# Side-chain swaps in a minibinder against a DUF995 protein

The target was a DUF995 domain-containing protein from Paracoccaceae: MRRLVMLCMVWPGLALAESGPPPGGWETLSGGQIADALTSRVVVFPEGVAQYFLDDGRTVRAGGWGEWSVDDNRYCESWSGKRPICAEVDSDGTGLRFREDSGFVRAGRYGDL

The starting design was an 86-residue minibinder: QEDEALRRLFSQGTPAERRRRANRLLNKAIRAAADQEERDAVFRTHEQRLARGRSYAEVFREIAEMLRRRGNPEAAREIYESARRQ

The two are predicted to dock like this:
Amino acid sequence: MRRLVMLCMVWPGLALAESGPPPGGWETLSGGQIADALTSRVVVFPEGVAQYFLDDGRTVRAGGWGEWSVDDNRYCESWSGKRPICAEVDSDGTGLRFREDSGFVRAGRYGDL
Amino acid sequence: QEDEALRRLFSQGTPAERRRRANRLLNKAIRAAADQEERDAVFRTHEQRLARGRSYAEVFREIAEMLRRRGNPEAAREIYESARRQ
Repeated sequence: MRRLVMLCMVWPGLALAESGPPPGGWETLSGGQIADALTSRVVVFPEGVAQYFLDDGRTVRAGGWGEWSVDDNRYCESWSGKRPICAEVDSDGTGLRFREDSGFVRAGRYGDL
Repeated sequence: QEDEALRRLFSQGTPAERRRRANRLLNKAIRAAADQEERDAVFRTHEQRLARGRSYAEVFREIAEMLRRRGNPEAAREIYESARRQ
């Protein structure tokens, strides 16, 4: 087996050939896009935890209620009146990644697809 | 009749479209609730009944009945009106 050639095959094939319609790749959402992506939607996180995003700025999951908003192209949420936790949001059309300012990343998928 | 509005709403479309309608109706029920205790009751009923495999129509009928028993018939009415408008 030509192990050195295998590296070339992997990269040139990905870079060259299949530049057909881009797959639903991840993109970072603007504030308006975050609002559109979350309002009246449900996102399911690992272990089956569903979080609902209501159109009046409430959010809810098992264990409690919070508030969510969009500020400066970031999603922010606050639980039990605590300081907001804010994140940039990426989407690929079915999944969402919340990249928190702390460096923590929460990934989920829409539960209403 | 009220039950018919819910059955019609949740008998049409793809499963994904029905799930989206259910989420919008849940939003309306939560907004119409009188206070936080009632919002908790709406959400808990929704989650518990879905976990037991109840249909969306049955879930929202039970939420509306619970709201009436709690003395909030306007919120129950809003559920059915919202279903008719969709």

The site comprised target strands bearing Ser40, Arg41, Val42, Tyr52, Leu54, Arg58, Val60 and Trp65, and loops bearing Asp55, Asp56, Asp112 and Leu113. The binder met it with helices 2 and 3. All structures and binding outcomes here were computed, and none was measured. Each mutant carried one swap in the template, the best binder design up to that point.

1. When F43W was applied, predicted binding weakened sharply. Binder Phe43, on helix 3, had rested against target Tyr52, Val60 and Trp65, whereas the mutant could not be placed reliably. The larger indole probably fitted this hydrophobic patch poorly.

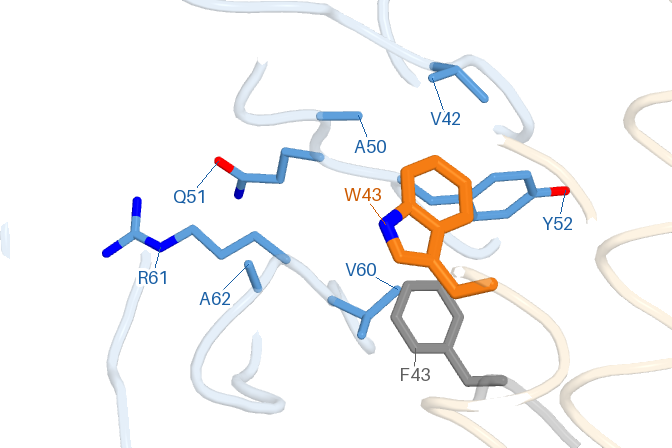
F43W is shown with the old side chain in gray, the new one in orange, and target residues including Tyr52 and Val60 in blue. Throughout, dashed lines are the polar contacts of just the one model drawn; a bond that most other predictions lack is treated as absent in the text.

2. With R19F in place, the target was predicted to be engaged far worse than by the template. Binder Arg19, on helix 2, had touched target Asp112 and hydrogen-bonded to the backbone of target Leu113. No dependable complex emerged, perhaps because a phenyl ring offers neither arginine's hydrogen bonds nor its positive charge.

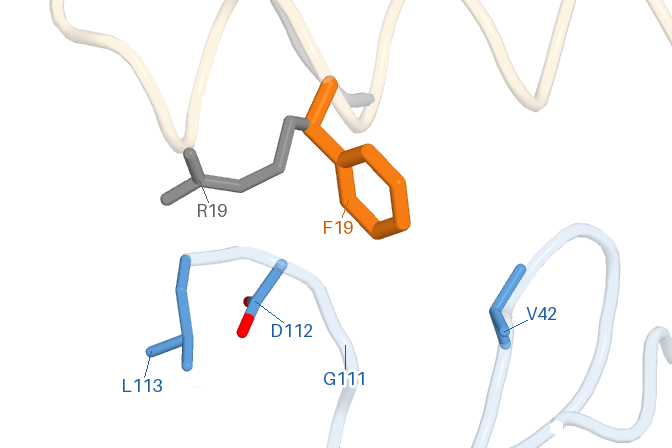
R19F is shown with target Val42, Asp112 and Leu113.

3. N23H, compared with the template, was predicted to reduce affinity. Binder Asn23, on helix 2, had hydrogen-bonded to target Asp112. Histidine instead bonded to the backbone of target Ser40 and Arg41 and lay against target Val42 and Tyr52. These broader contacts did not explain the decline.

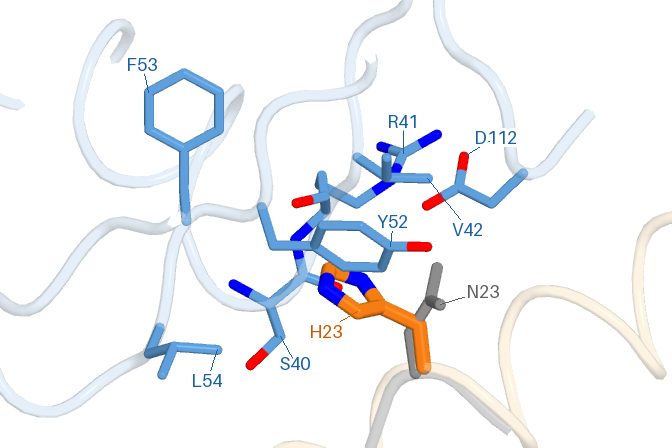
N23H is shown among target Ser40, Arg41, Val42, Tyr52 and Asp112.

4. The A16F swap was expected to leave the binder less able to bind. Both Ala16, on binder helix 2, and its replacement touched target Leu113. The ring found no new partner, although the contacts gave no clear cause for the loss.

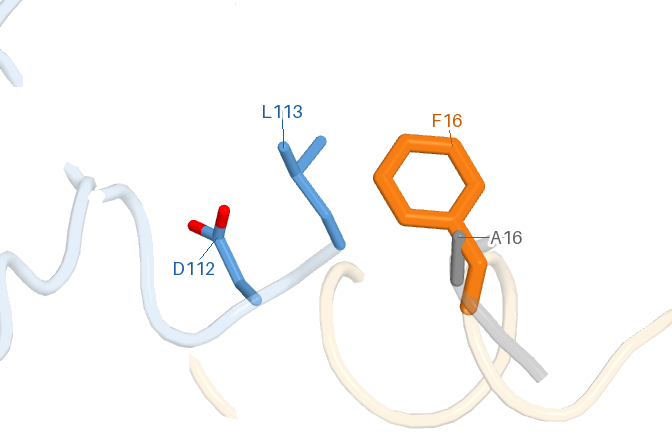
A16F is shown beside target Asp112 and Leu113.

5. Following I30Q, the binder was predicted to bind much less tightly. Its Ile30, on helix 2, had sat against target Leu54 and Trp65, and the mutant's placement was uncertain. A polar amide was presumably a poor substitute for branched hydrocarbon against these largely nonpolar side chains.

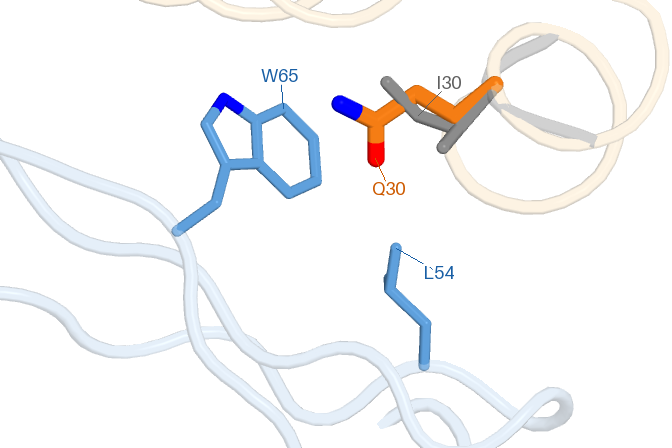
I30Q is overlaid on the template's pose with target Leu54 and Trp65.

6. When R20A was applied, modelled binding fell steeply. Binder Arg20, on helix 2, had contacted target Asp112 while lying near the like charge of target Arg41. Alanine removed that possible repulsion yet gave no reliable complex, suggesting that the long side chain contributed more than it cost.

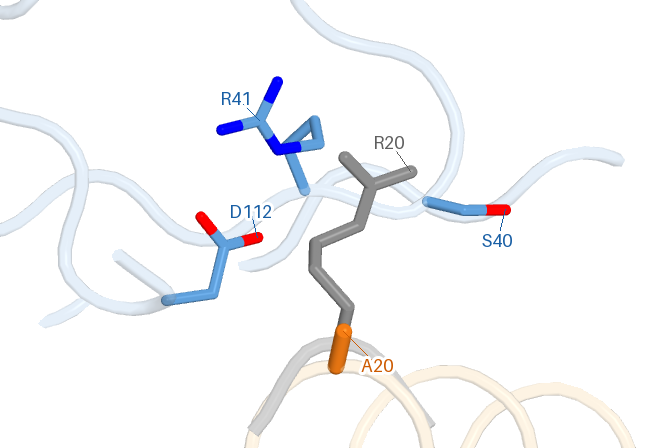
R20A is shown with target Ser40, Arg41 and Asp112.

7. With A16W in place, computed binding was far poorer than the template's. Binder Ala16 had touched target Leu113, but the tryptophan mutant had no well-defined position. Since the penalty grew from phenylalanine to tryptophan, room beside this target loop was probably limited.

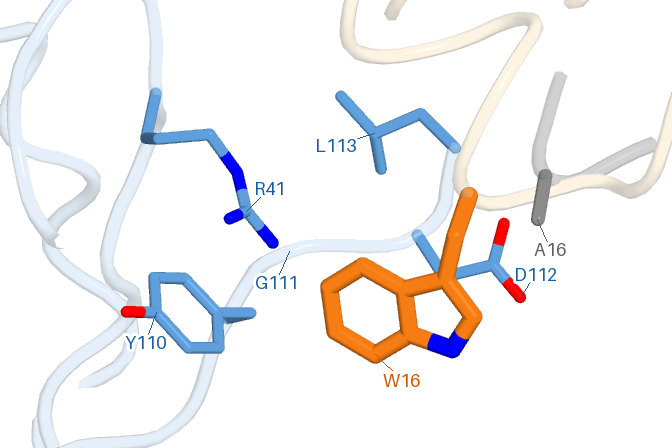
A16W is shown with target Arg41, Tyr110, Asp112 and Leu113.

8. N23D was predicted to reduce affinity greatly relative to the template, and its pose was unresolved. The amide of binder Asn23 could donate a hydrogen bond to target Asp112. A carboxylate of similar size could not, and would likely repel that residue.

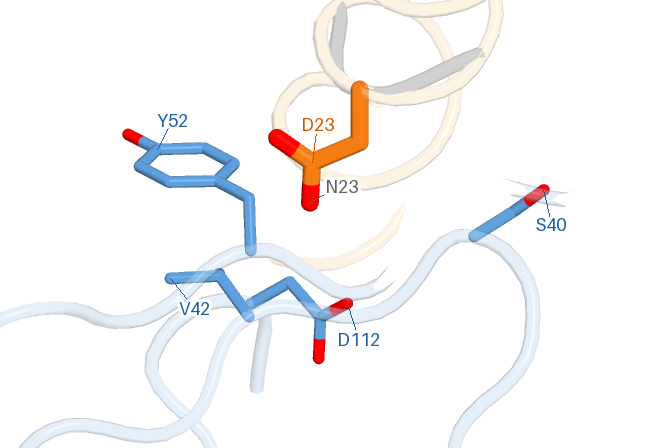
N23D is overlaid on the template's pose with target Ser40, Val42, Tyr52 and Asp112.

9. The F43A swap was expected to leave the binder far less able to bind. It removed the ring that had met target Tyr52, Val60 and Trp65, and no trustworthy arrangement remained. Together with F43W, this suggested a patch suited to the size of phenylalanine.

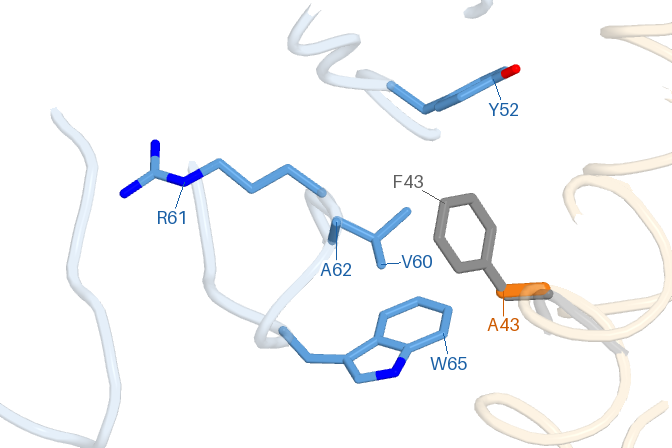
F43A is overlaid on the template's pose with target Tyr52, Val60 and Trp65.

10. Following I30F, the modelled binder held the target much less tightly. The contacts of binder Ile30 with target Leu54 and Trp65 gave way to an uncertain placement. Phenylalanine is also hydrophobic, so shape appeared to matter here as well as polarity.

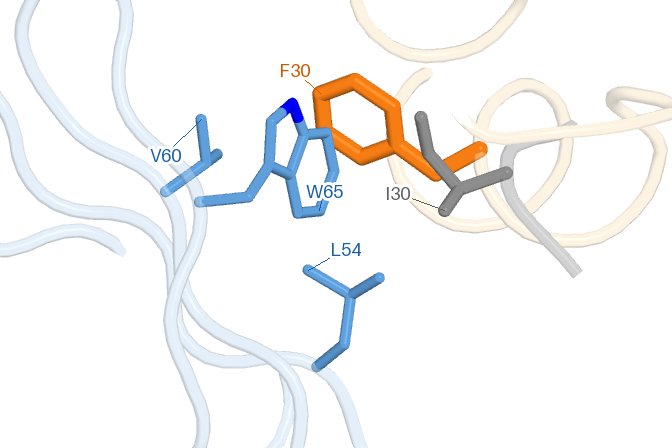
I30F is shown with target Leu54, Val60 and Trp65.

11. When N23L was applied, predicted binding strengthened. Binder Leu23 gave up asparagine's hydrogen bond to target Asp112 but still touched that residue, and it nestled against target Ser40, Arg41, Val42 and Tyr52. Close nonpolar packing was apparently worth more than the bond. This mutant became the template.

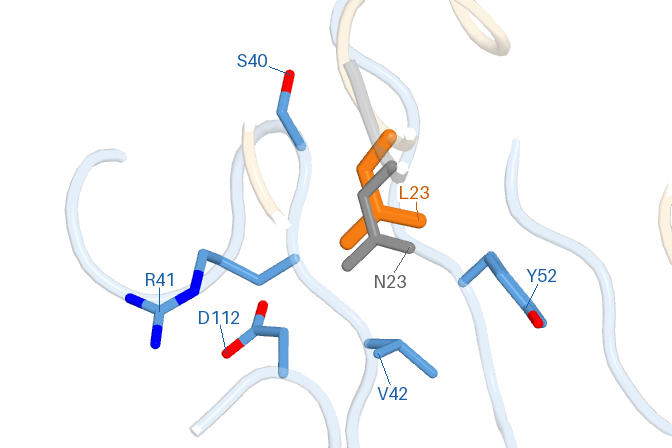
N23L is shown among target Ser40, Arg41, Val42, Tyr52 and Asp112.

12. With R20D in place, the target was predicted to be engaged far worse than by the new template. Binder Arg20 had now lain against target Arg41, so charge reversal might have created an attraction, but no credible complex resulted. Aspartate, like alanine, may have been too short, and target Asp112 may also have repelled it.

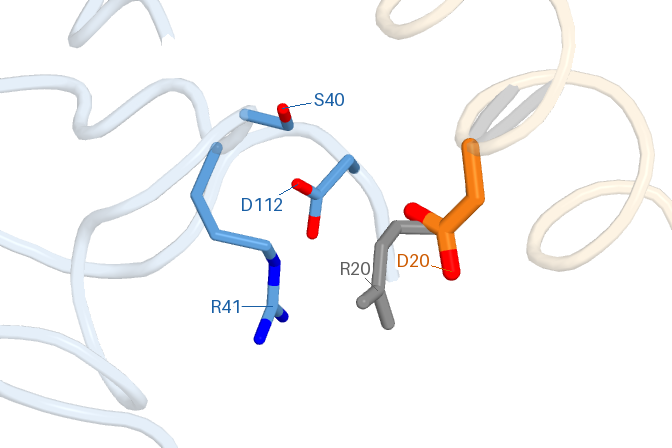
R20D is overlaid on the template's pose with target Ser40, Arg41 and Asp112.

13. I30W, compared with the template, was predicted to reduce affinity severely. Binder Ile30 had fitted against target Leu54 and Trp65, while the mutant could not be positioned with any certainty. As with phenylalanine, a broad, rigid ring probably needed more room than was available.

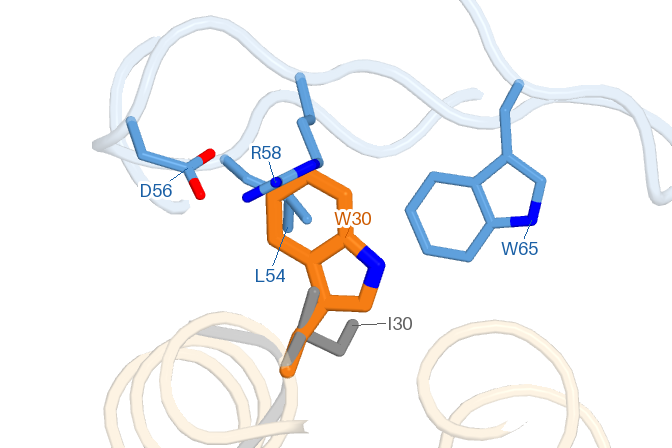
I30W is overlaid on the template's pose with target Leu54, Arg58 and Trp65.

14. The L23Q swap was expected to leave the binder much less able to bind. Binder Leu23 had contacted a surface that included target Val42 and Tyr52, and glutamine yielded no settled pose. Returning an amide to this position likely sacrificed leucine's nonpolar fit.

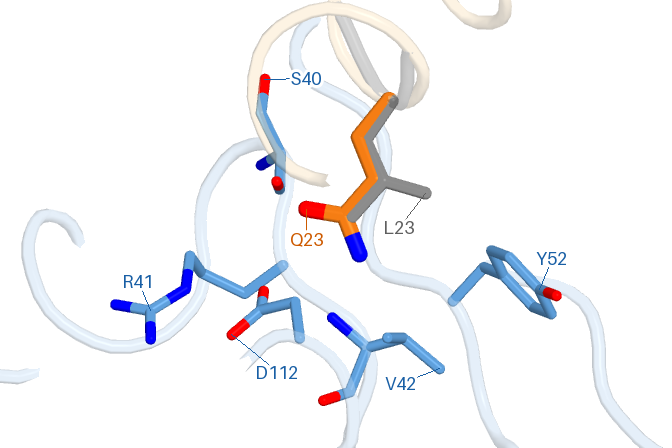
L23Q is overlaid on the template's pose with target Ser40, Arg41, Val42 and Tyr52.

15. Following R19Y, the binder was predicted to bind far less tightly. Its Tyr19 lay against target Val42, Gly111 and Asp112 but lacked arginine's hydrogen bond to the backbone of target Leu113. As with R19F, an aromatic ring seemed unable to replace a flexible, positive donor beside this acidic loop.

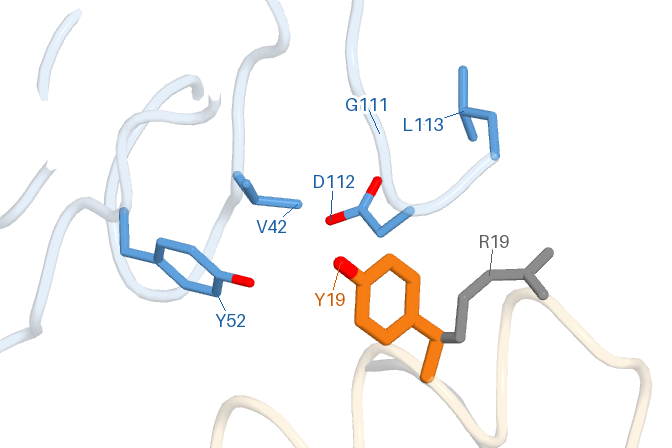
R19Y is shown with target Val42, Gly111, Asp112 and Leu113.

16. When I30Y was applied, computed binding weakened greatly. No reliable pose replaced the one in which binder Ile30 met target Leu54 and Trp65. Tyrosine combines bulk with a polar group, both of which had already seemed unwelcome here.

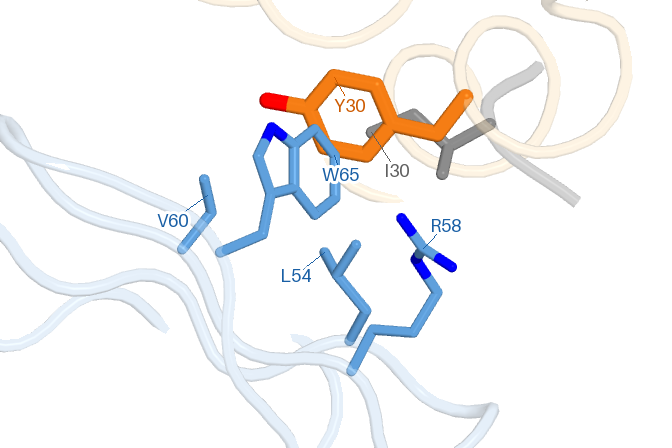
I30Y is shown with target Leu54, Arg58, Val60 and Trp65.

17. With L23A in place, predicted binding fell far below the template's. Binder Ala23 only grazed target Ser40, Val42 and Asp112, and no longer reached target Arg41 or Tyr52. Binder Asn27 switched its hydrogen bonding from target Ser40 to the side chain and backbone of target Asp55, and binder Glu47 lost its packing against target Tyr52. Leucine's volume thus appeared to help seat the wider interface.

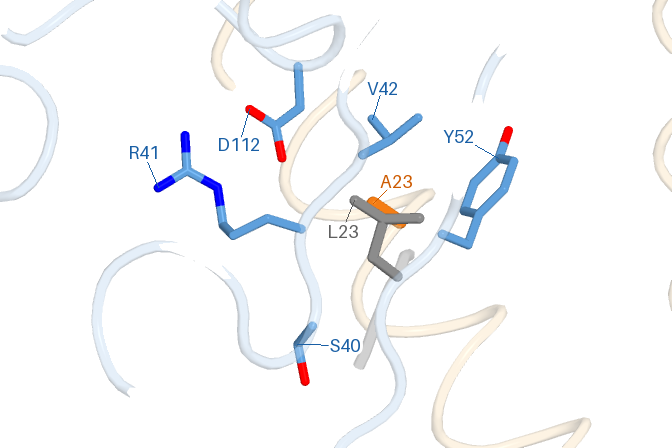
L23A is shown among target Ser40, Arg41, Val42, Tyr52 and Asp112.

18. N27S, compared with the template, was predicted to enhance affinity. Binder Asn27, on helix 2, had hydrogen-bonded to target Ser40 and touched target Leu54 and Asp55, whereas serine bonded to that aspartate. Binder Arg19 gained packing against target Leu113, binder Arg20 reached target Ser40, and binder Ile30 traded target Leu54 for Arg58. Binder Leu26 and Arg39 lost their packing against target Tyr52 and Arg58, respectively. The shorter side chain may have let the helix settle differently, and the swap was kept.

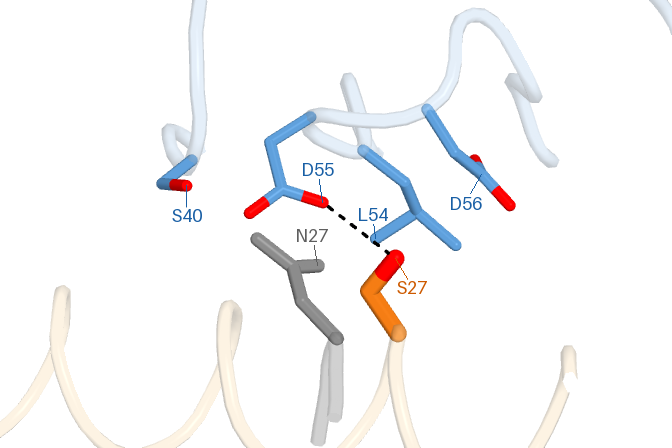
N27S is shown with target Ser40, Leu54, Asp55 and Asp56.

The best design, N23L/N27S, was predicted to bind far better than the start: QEDEALRRLFSQGTPAERRRRALRLLSKAIRAAADQEERDAVFRTHEQRLARGRSYAEVFREIAEMLRRRGNPEAAREIYESARRQ

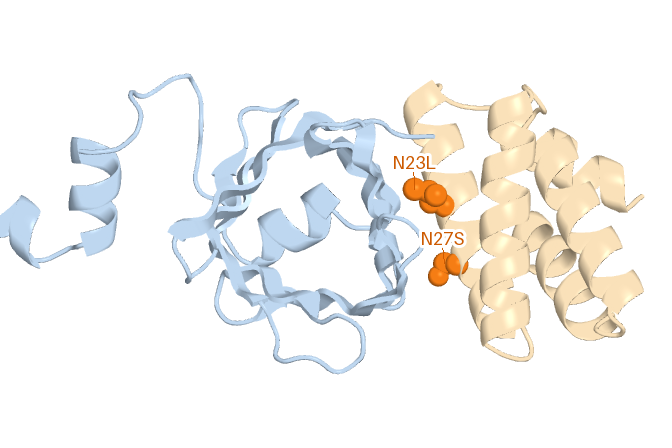
The final complex is shown with the target in pale blue, the binder in pale orange, and the N23L/N27S side chains as orange spheres.

Against this target, the predictions favored closely sized hydrophobic side chains on the binder: Leu23 against target Ser40, Arg41 and Tyr52, Ile30 against target Arg58 and Trp65, and Phe43 against target Tyr52, Val60 and Trp65. Around these, they favored a small hydroxyl at binder position 27 to bond with target Asp55, arginine at 19 to bond with the backbone of the target's Asp112 loop, and arginine at 20 despite the nearby target Arg41. Binder Asp40 and Glu47 hydrogen-bonded to target Trp65 and Tyr52, respectively, but were never varied.

The predictions disfavored aromatic rings at binder positions 16, 19 and 30, polar side chains at 23 and 30, alanine at 20, 23 and 43, aspartate at 20, and tryptophan at 43. The fit of a side chain appeared to matter more to this surface than added bulk or simple charge matching.